# Fitting a nanobody to a Roadblock/LAMTOR2 domain

A site made of strand, helix and loop poses a mixed chemical problem: a binder must cover hydrophobic side chains without stranding the polar and charged groups between them. The target here, a Roadblock/LAMTOR2 domain-containing protein from Gammaproteobacteria, presented such a surface to a 119-residue nanobody (VHH).

Target sequence: MALSKQLTSDLHQLFIEYAENDYALDMISLATTDGFPVHHFSRLHDELDIETMAAAASTLYSVSNAVAKQILSKQFKITFIESEQGNIAFVSLKINDQDFVLSMSASNAMNIANLRLLINRLATKICTLDLPNIA

Starting nanobody: EVQLVESGGGLVQPGGSLRLSCAASGFTDDDFEDSWVRQAPGKGLEWVATISQDGSYTDYVDSVKGRFTISRDNAKKSLYLQMNSLRAEDTAVYYCARIELTSPIRRYRGQGTLVTVSS

Co-folded model of the target and the binder:
Amino acid sequence: MALSKQLTSDLHQLFIEYAENDYALDMISLATTDGFPVHHFSRLHDELDIETMAAAASTLYSVSNAVAKQILSKQFKITFIESEQGNIAFVSLKINDQDFVLSMSASNAMNIANLRLLINRLATKICTLDLPNIA
Amino acid sequence: EVQLVESGGGLVQPGGSLRLSCAASGFTDDDFEDSWVRQAPGKGLEWVATISQDGSYTDYVDSVKGRFTISRDNAKKSLYLQMNSLRAEDTAVYYCARIELTSPIRRYRGQGTLVTVSS
Repeated sequence: MALSKQLTSDLHQLFIEYAENDYALDMISLATTDGFPVHHFSRLHDELDIETMAAAASTLYSVSNAVAKQILSKQFKITFIESEQGNIAFVSLKINDQDFVLSMSASNAMNIANLRLLINRLATKICTLDLPNIA
Repeated sequence: EVQLVESGGGLVQPGGSLRLSCAASGFTDDDFEDSWVRQAPGKGLEWVATISQDGSYTDYVDSVKGRFTISRDNAKKSLYLQMNSLRAEDTAVYYCARIELTSPIRRYRGQGTLVTVSS
């Protein structure tokens, strides 16, 4: 799925802004819900990680969403993976009426509460760039 | 039914000030962030400012830093934009927007209020 040239440029600037303002961030990724990478930033020097991250994010979101909605009868909000070296967060959002998964990971220099705040702030800014008239 | 209703727009001279208000009603989710966005004639939407639900975090586009202030009053369920030192380039329809932090994230925008900065 291709985004407009302007929206793609805005995403690039946002990812760089966030990465430059908080070096604890080591990865930011936007992918389609069927696992195709759209845009990313990484301090991790491994180019294979981009496609693996997109596929993993898509799968994790789908399972998390199914667990919340179909098994627990609850609304899905966010998924975290807590590891010994840091934390990863996943949220979904819509751009041009299409669903995407936004992923963000950070080293242990950033606790999980701050990671939650940061991914939500980035998601909010992305969503303001493509606001439909819903009201 | 959820609503966002902007008010306070109008005609103002360069260097003047305006205060925009946005009344929110019908929202039940307490996990959100609010923003002002604007659309100048013939252009796309431009993000202007964001404020967190508890007011502890704000951010602004560079072109308005030092001139505009976003604020909120949770008791009144209202969002504000104080605009000082207005310039012709600030002419736009201003919308308030709410981003509910669900999955997928839910987005709401009001109908807008027109600000015209002209001699």

All structures and effects on binding below are a prediction model's presumably reasonable guesses, not measurements. Residues are numbered sequentially along each chain, not by an antibody scheme. Each variant carried one nanobody mutation and was compared with the working design, the best sequence up to that point.

## 1. R107M

With R107M in CDR3, the binder was predicted to hold the target far more firmly. The starting nanobody could not be placed reliably, so Arg107 had no contacts to compare. Met107 lay against Cys127 and Thr128 of the target helix, a patch that plausibly suited an uncharged side chain better than a long, charged one. This variant became the working design.

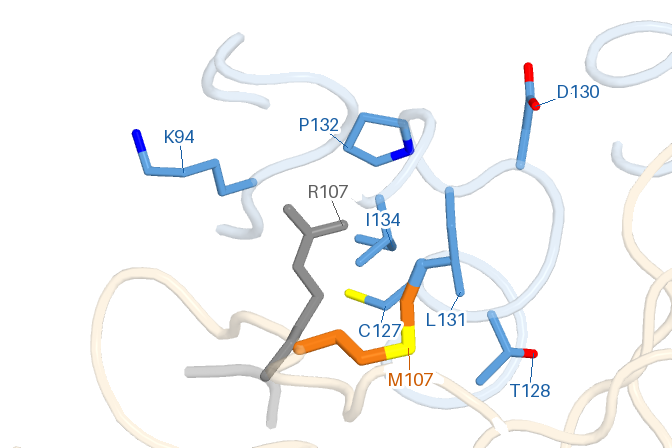
R107M, with the old side chain in gray, the new one in orange, and target residues including Cys127, Thr128 and Leu131 in blue. The close-ups each come from a single predicted structure, whose polar contacts are dashed; the description keeps to bonds found in a majority of the models.

## 2. M107Y

In terms of predicted binding, M107Y was a large step backward. Tyr107 kept methionine's contacts with target Cys127 and Thr128 and added Leu131, but binder Arg106 came off target Lys94. Binder Asp59 also left the like-charged target Glu17, which should have helped. The rigid ring may have been too bulky for the loop to sit well, and Met107 stayed.

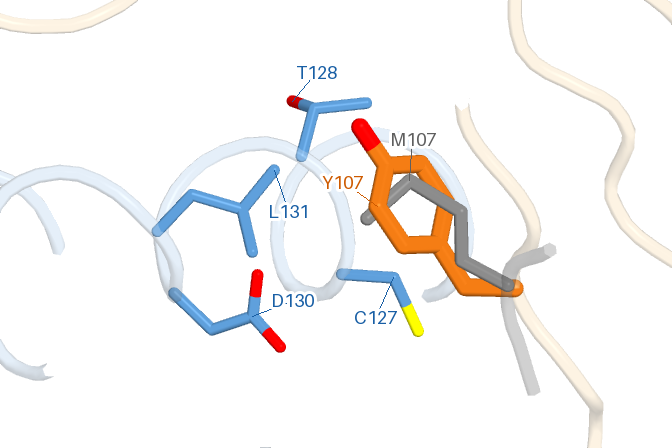
M107Y beside target Cys127, Thr128, Asp130 and Leu131.

## 3. S103M

If S103M was introduced into CDR3, binding was expected to weaken. Ser103 had a backbone hydrogen bond with target Phe76 and another hydrogen bond to Ser92. Met103 kept the first and spread over target Tyr61, Lys77, Ile78 and Val91, but lost the second. The wider contact apparently did not make up for removing a small polar group, so serine was retained.

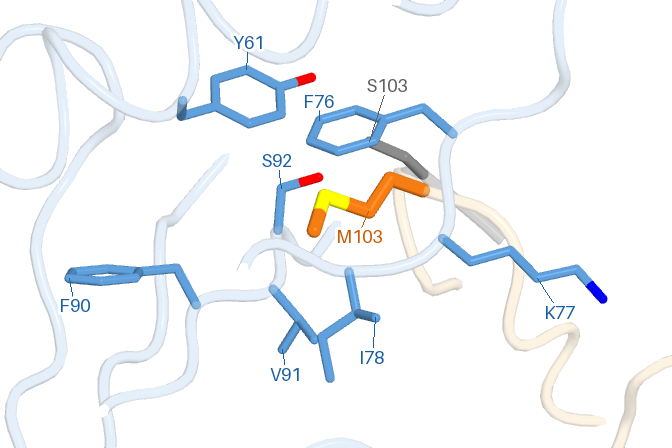
S103M among target Tyr61, Phe76, Lys77, Ile78, Val91 and Ser92.

## 4. R106T

When R106T was introduced into CDR3, the modelled complex was tighter. Arg106 had rested against target Lys94, whereas Thr106 only grazed it, and neighboring binder Pro104 gained contact with target Asp99. Removing a positive charge from beside a lysine probably relieved repulsion. The mutation joined Met107 in the working design.

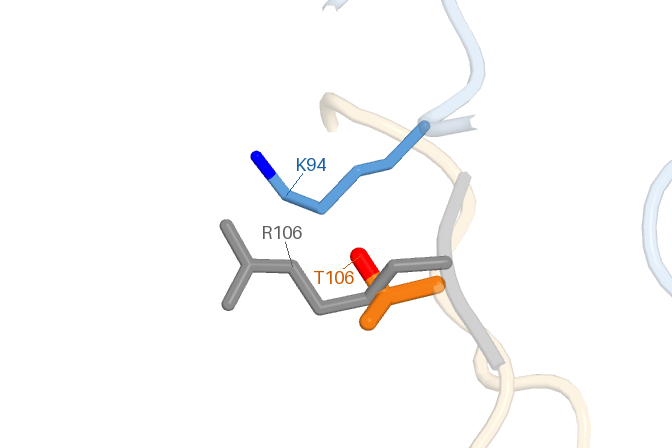
R106T next to target Lys94.

## 5. P104I

With P104I in CDR3, the binder's predicted grip was much weaker. Pro104 had touched target Ser92, Leu93, Lys94 and Asp99, all in strands; Ile104 reached only Leu93 and Lys94. Binder Ser103 also lost its hydrogen bonds to target Ser92 and the Phe76 backbone. Proline's compact ring may have fitted this surface in a way a branched chain could not, and it was kept.

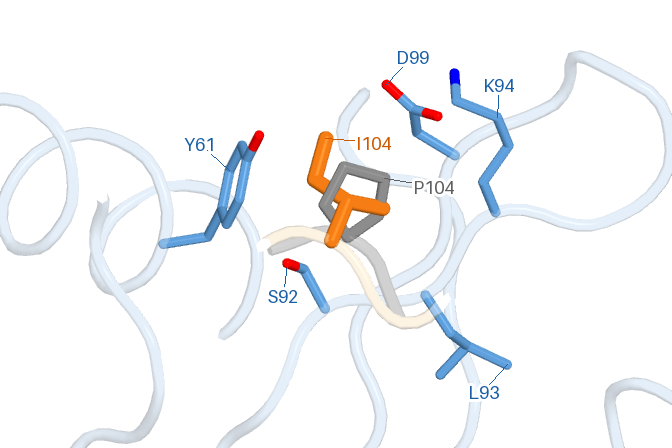
P104I facing target Ser92, Leu93, Lys94 and Asp99.

## 6. P104Q

For computed binding, P104Q was neither a gain nor a loss. Gln104 preserved proline's packing against target Ser92, Leu93 and Lys94 and formed hydrogen bonds to Ser92 and Asp99, while binder Leu45 gained contact with target Asp130. Binder Ser103 again lost both hydrogen bonds, but the amide's new ones may have compensated. The working design kept Pro104.

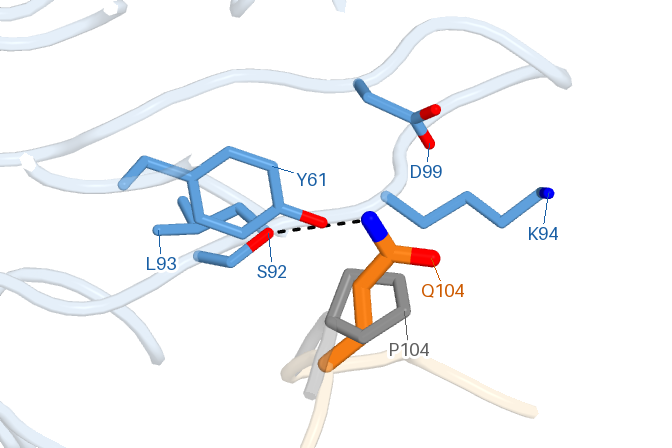
P104Q with target Ser92, Leu93, Lys94 and Asp99.

## 7. S35Q

Introducing S35Q into CDR1 was expected to weaken binding. Ser35 had only brushed target Thr124 and Thr128, whereas Gln35 pressed against Thr128 and hydrogen-bonded to it. However, two framework contacts disappeared: binder Val37 with target Thr128, and binder Trp47 with target Lys125. The longer side chain may have propped the helix away from the framework, and it was not adopted.

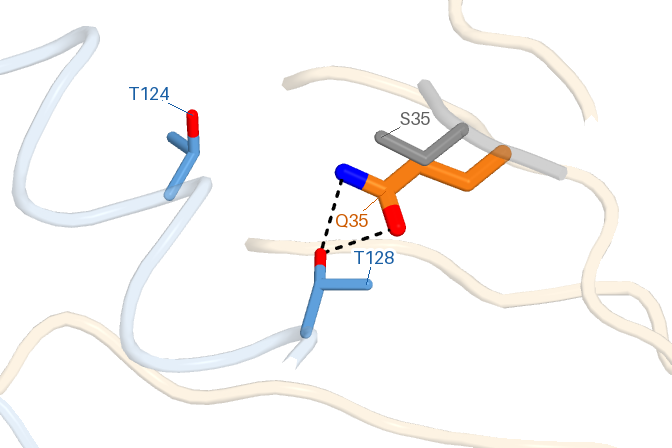
S35Q near target Thr124 and Thr128.

## 8. D29S

When D29S was made in CDR1, the predicted complex was about as tight as before. Asp29 had made only glancing contact with target Lys77, and Ser29 had no consistent partner. Elsewhere, binder Leu45 picked up target Asp130. The charge at this peripheral position seemed to contribute little, and the working design was unchanged.

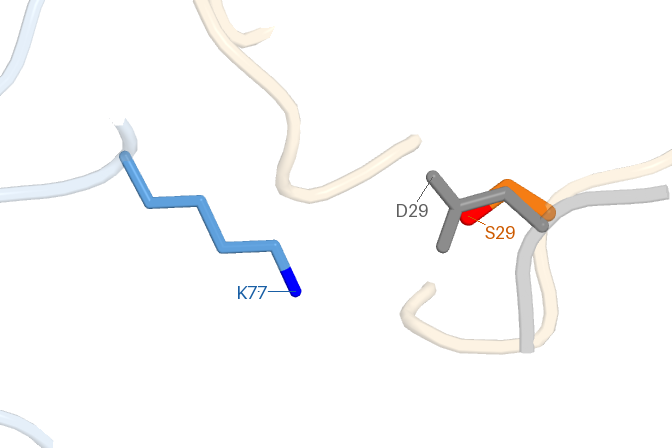
D29S and target Lys77.

## 9. T50I

With T50I in CDR2, the modelled binder held the target less firmly. Thr50 had scarcely reached target Thr124, while Ile50 packed against it, so the contacts alone did not explain the loss. Replacing a hydroxyl with extra hydrocarbon beside a polar residue was one possible cost. Thr50 remained.

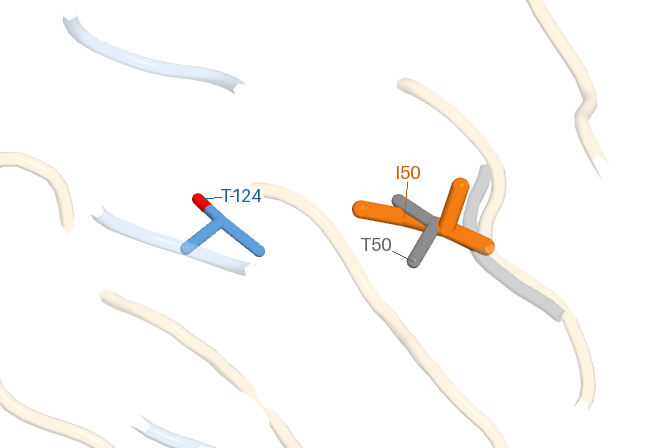
T50I beside target Thr124.

## 10. P104K

In predicted binding, P104K was a major setback. Lys104 formed a salt bridge with target Asp99 and still touched Leu93 and Lys94, but gave up proline's contact with Ser92. Binder Ser103 lost its two hydrogen bonds as well. Unlike glutamine, lysine offered target Ser92 no replacement bond, and the charge pair was apparently too little compensation. The variant was set aside.

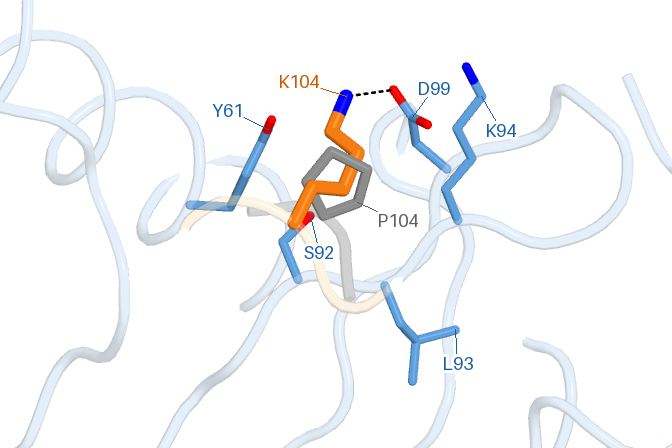
P104K facing target Ser92, Leu93, Lys94 and Asp99.

## 11. Y57E

If Y57E was placed in CDR2, binding was predicted to decline. Tyr57 had lain against target Arg121, whereas Glu57 merely skimmed Arg121 and Leu117. A salt bridge to that arginine did appear, but from binder Glu33. An aromatic ring gives arginine a broad face to rest on, which was probably worth more here than added negative charge. Tyr57 was kept.

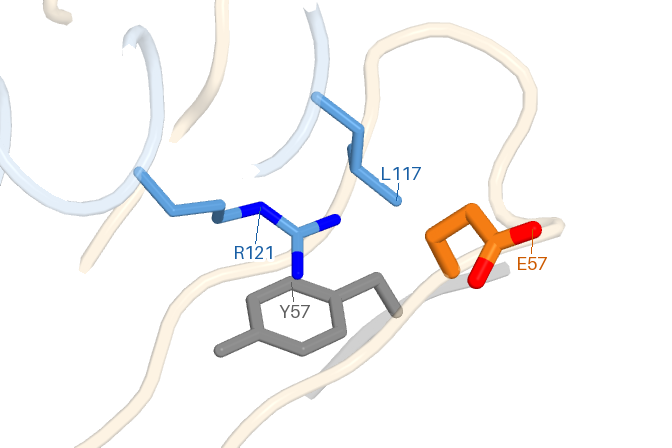
Y57E near target Leu117 and Arg121.

## 12. I105L

When I105L was introduced into CDR3, the computed complex was weaker. Leu105 preserved the backbone hydrogen bonds with target Ser92 and Lys94 and the contact with Leu93, but exchanged Val91 for Ala123.

The rest of the loop adjusted. Binder Thr102 met target Gln75 and Lys77, binder Ser103 traded its two hydrogen bonds for a backbone pairing with target Phe76, and binder Pro104 left target Asp99. Moving one branch point thus seemed enough to disturb the fit, and Ile105 stayed.

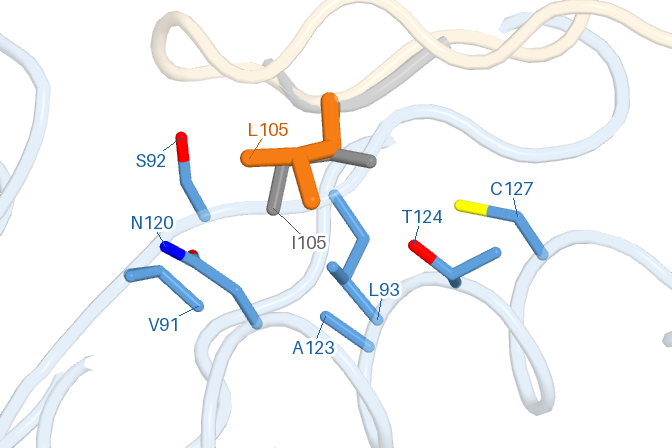
I105L among target Val91, Ser92, Leu93 and Ala123.

## 13. P104T

With P104T, the binder was predicted to hold far less firmly. Thr104 hydrogen-bonded to target Ser92 and touched Leu93 and Lys94, but missed Asp99. Binder Ser103 again exchanged its two bonds for a backbone pairing with target Phe76. Of the residues tried here, only proline and glutamine engaged both target Ser92 and Asp99, which may explain why they fared best. Pro104 was retained.

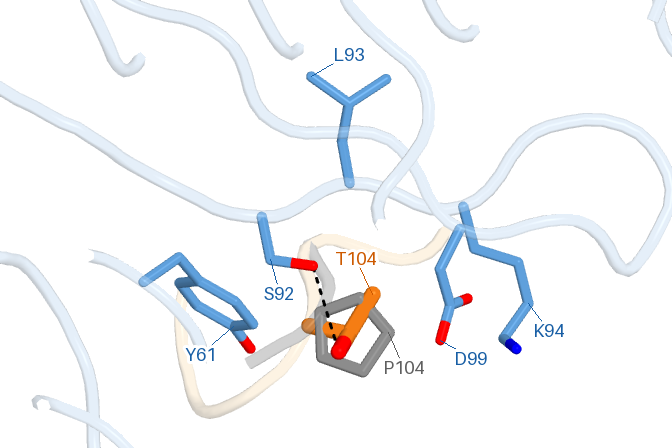
P104T with target Ser92, Leu93, Lys94 and Asp99.

## 14. T50H

In terms of modelled binding, T50H was a step backward. His50 made fuller contact with target Thr124 than threonine had, but binder Glu33 lost its hydrogen bond to that same residue. As with isoleucine, the result suggested that extra bulk was unwelcome here, and the mutation was dropped.

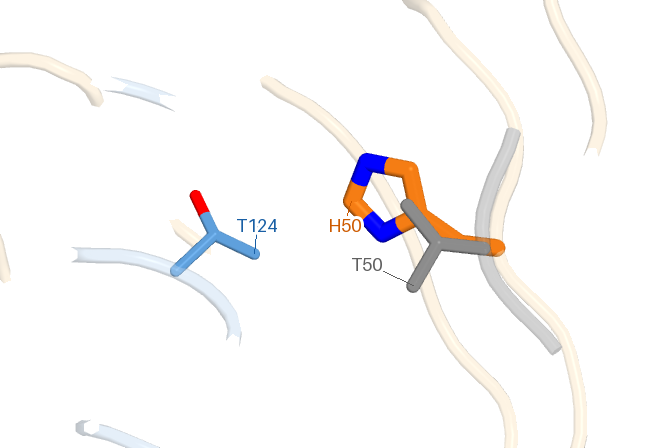
T50H next to target Thr124.

## 15. T50A

Introducing T50A was expected to weaken binding sharply. Ala50 lost threonine's light touch on target Thr124, and binder Ser103 lost its hydrogen bond to the target Phe76 backbone. The local contacts hardly accounted for so large an effect. Thr50, which stayed, may have supported the nanobody's own structure, since β-branched residues favor strands.

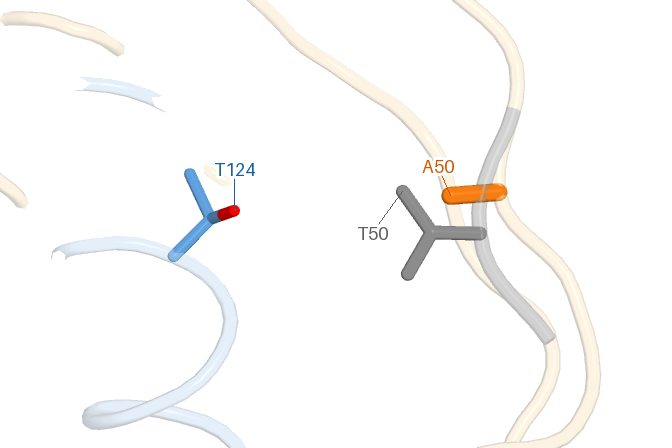
T50A and target Thr124.

## 16. M107A

When M107A was introduced, the predicted complex was tighter. Ala107 gave up methionine's contact with target Thr128, kept Cys127, and formed a hydrogen bond from its backbone to Asn133. Binder Leu4, Ala97 and Tyr108 gained contacts with target Ala135, Leu131 and Asn133, respectively. The smaller side chain probably let the target's C-terminal tail settle against the nanobody. Ala107 was carried forward alongside Thr106.

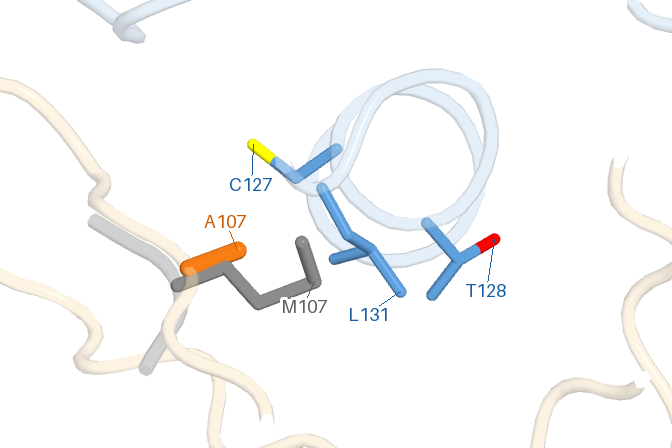
M107A beside target Cys127, Thr128 and Leu131.

## 17. S103G

With S103G, the binder's computed hold loosened. Serine's hydrogen bonds to target Ser92 and the Phe76 backbone vanished, leaving Gly103 only faint contacts nearby. Binder Pro104 also parted from target Asp99, and binder Tyr108 from target Asn133. Losing the hydroxyl and making the loop more flexible could both have contributed, and Ser103 was kept.

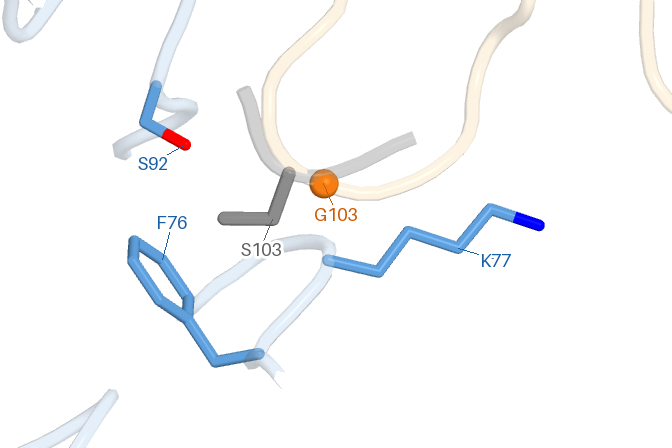
S103G near target Phe76, Lys77 and Ser92.

## 18. S35L

For predicted binding, S35L was a large loss. Like serine, Leu35 only grazed target Thr124 and Thr128, adding a light touch on Leu131. Binder Ile105 gained target Ala123, but binder Leu4, Glu33 and Val37 lost their interactions with target Ala135, Thr124 and Thr128, respectively. Both larger residues tried here cost that Val37 contact, suggesting that position 35 needed to stay small. The mutation was rejected.

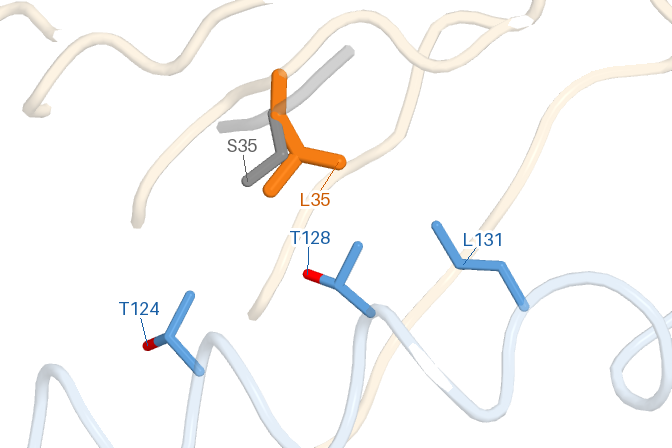
S35L with target Thr124, Thr128 and Leu131.

## The final design

The best design was variant 16, which differed from the start by R106T and R107A. It was predicted to bind far better than the starting nanobody, with a confidently modelled interface.

Final sequence: EVQLVESGGGLVQPGGSLRLSCAASGFTDDDFEDSWVRQAPGKGLEWVATISQDGSYTDYVDSVKGRFTISRDNAKKSLYLQMNSLRAEDTAVYYCARIELTSPITAYRGQGTLVTVSS

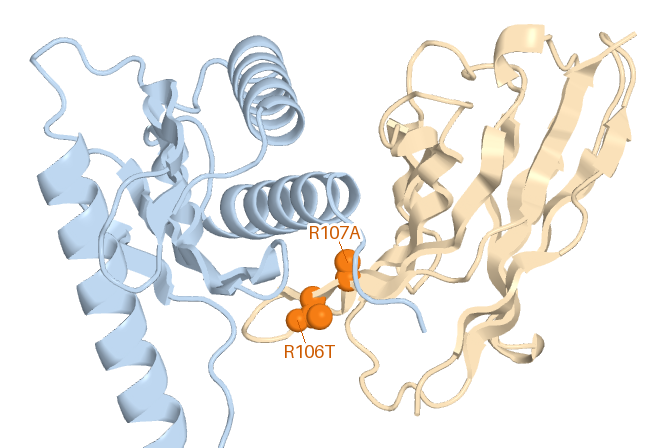
The whole final complex, with the target in pale blue, the binder in pale orange, and the changed binder side chains Thr106 and Ala107 as orange spheres.

## What this target wants from a binder

The predictions favored a CDR3 lying along the target strand, with binder Ile105 pairing its backbone to target Ser92 and Lys94 and covering Val91 and Leu93. Beside it, they favored a small hydrogen-bonding serine at binder position 103 and proline at 104, where glutamine was tolerated. Uncharged threonine suited position 106, next to target Lys94, and a small alanine suited 107.

Along the target helix, binder Tyr57 met Arg121, Glu33 hydrogen-bonded to Thr124, and Asp59 formed a salt bridge with Lys125, while binder Val37, Trp47, Ile99 and Leu101 supplied nonpolar packing. The target's tail lay against binder Leu4, Leu45, Ala97, Tyr108 and Arg109, and binder Asp31 paired with target Lys77. Of these binder residues, only Tyr57 was tested, and its ring was preferred to glutamate.

The predictions argued against bulk at binder positions 35 and 107, positive charge at 106, and replacing Thr50 or Ile105. They favored preserving the surrounding fit over adding a hydrogen bond, salt bridge or hydrophobic contact at its expense.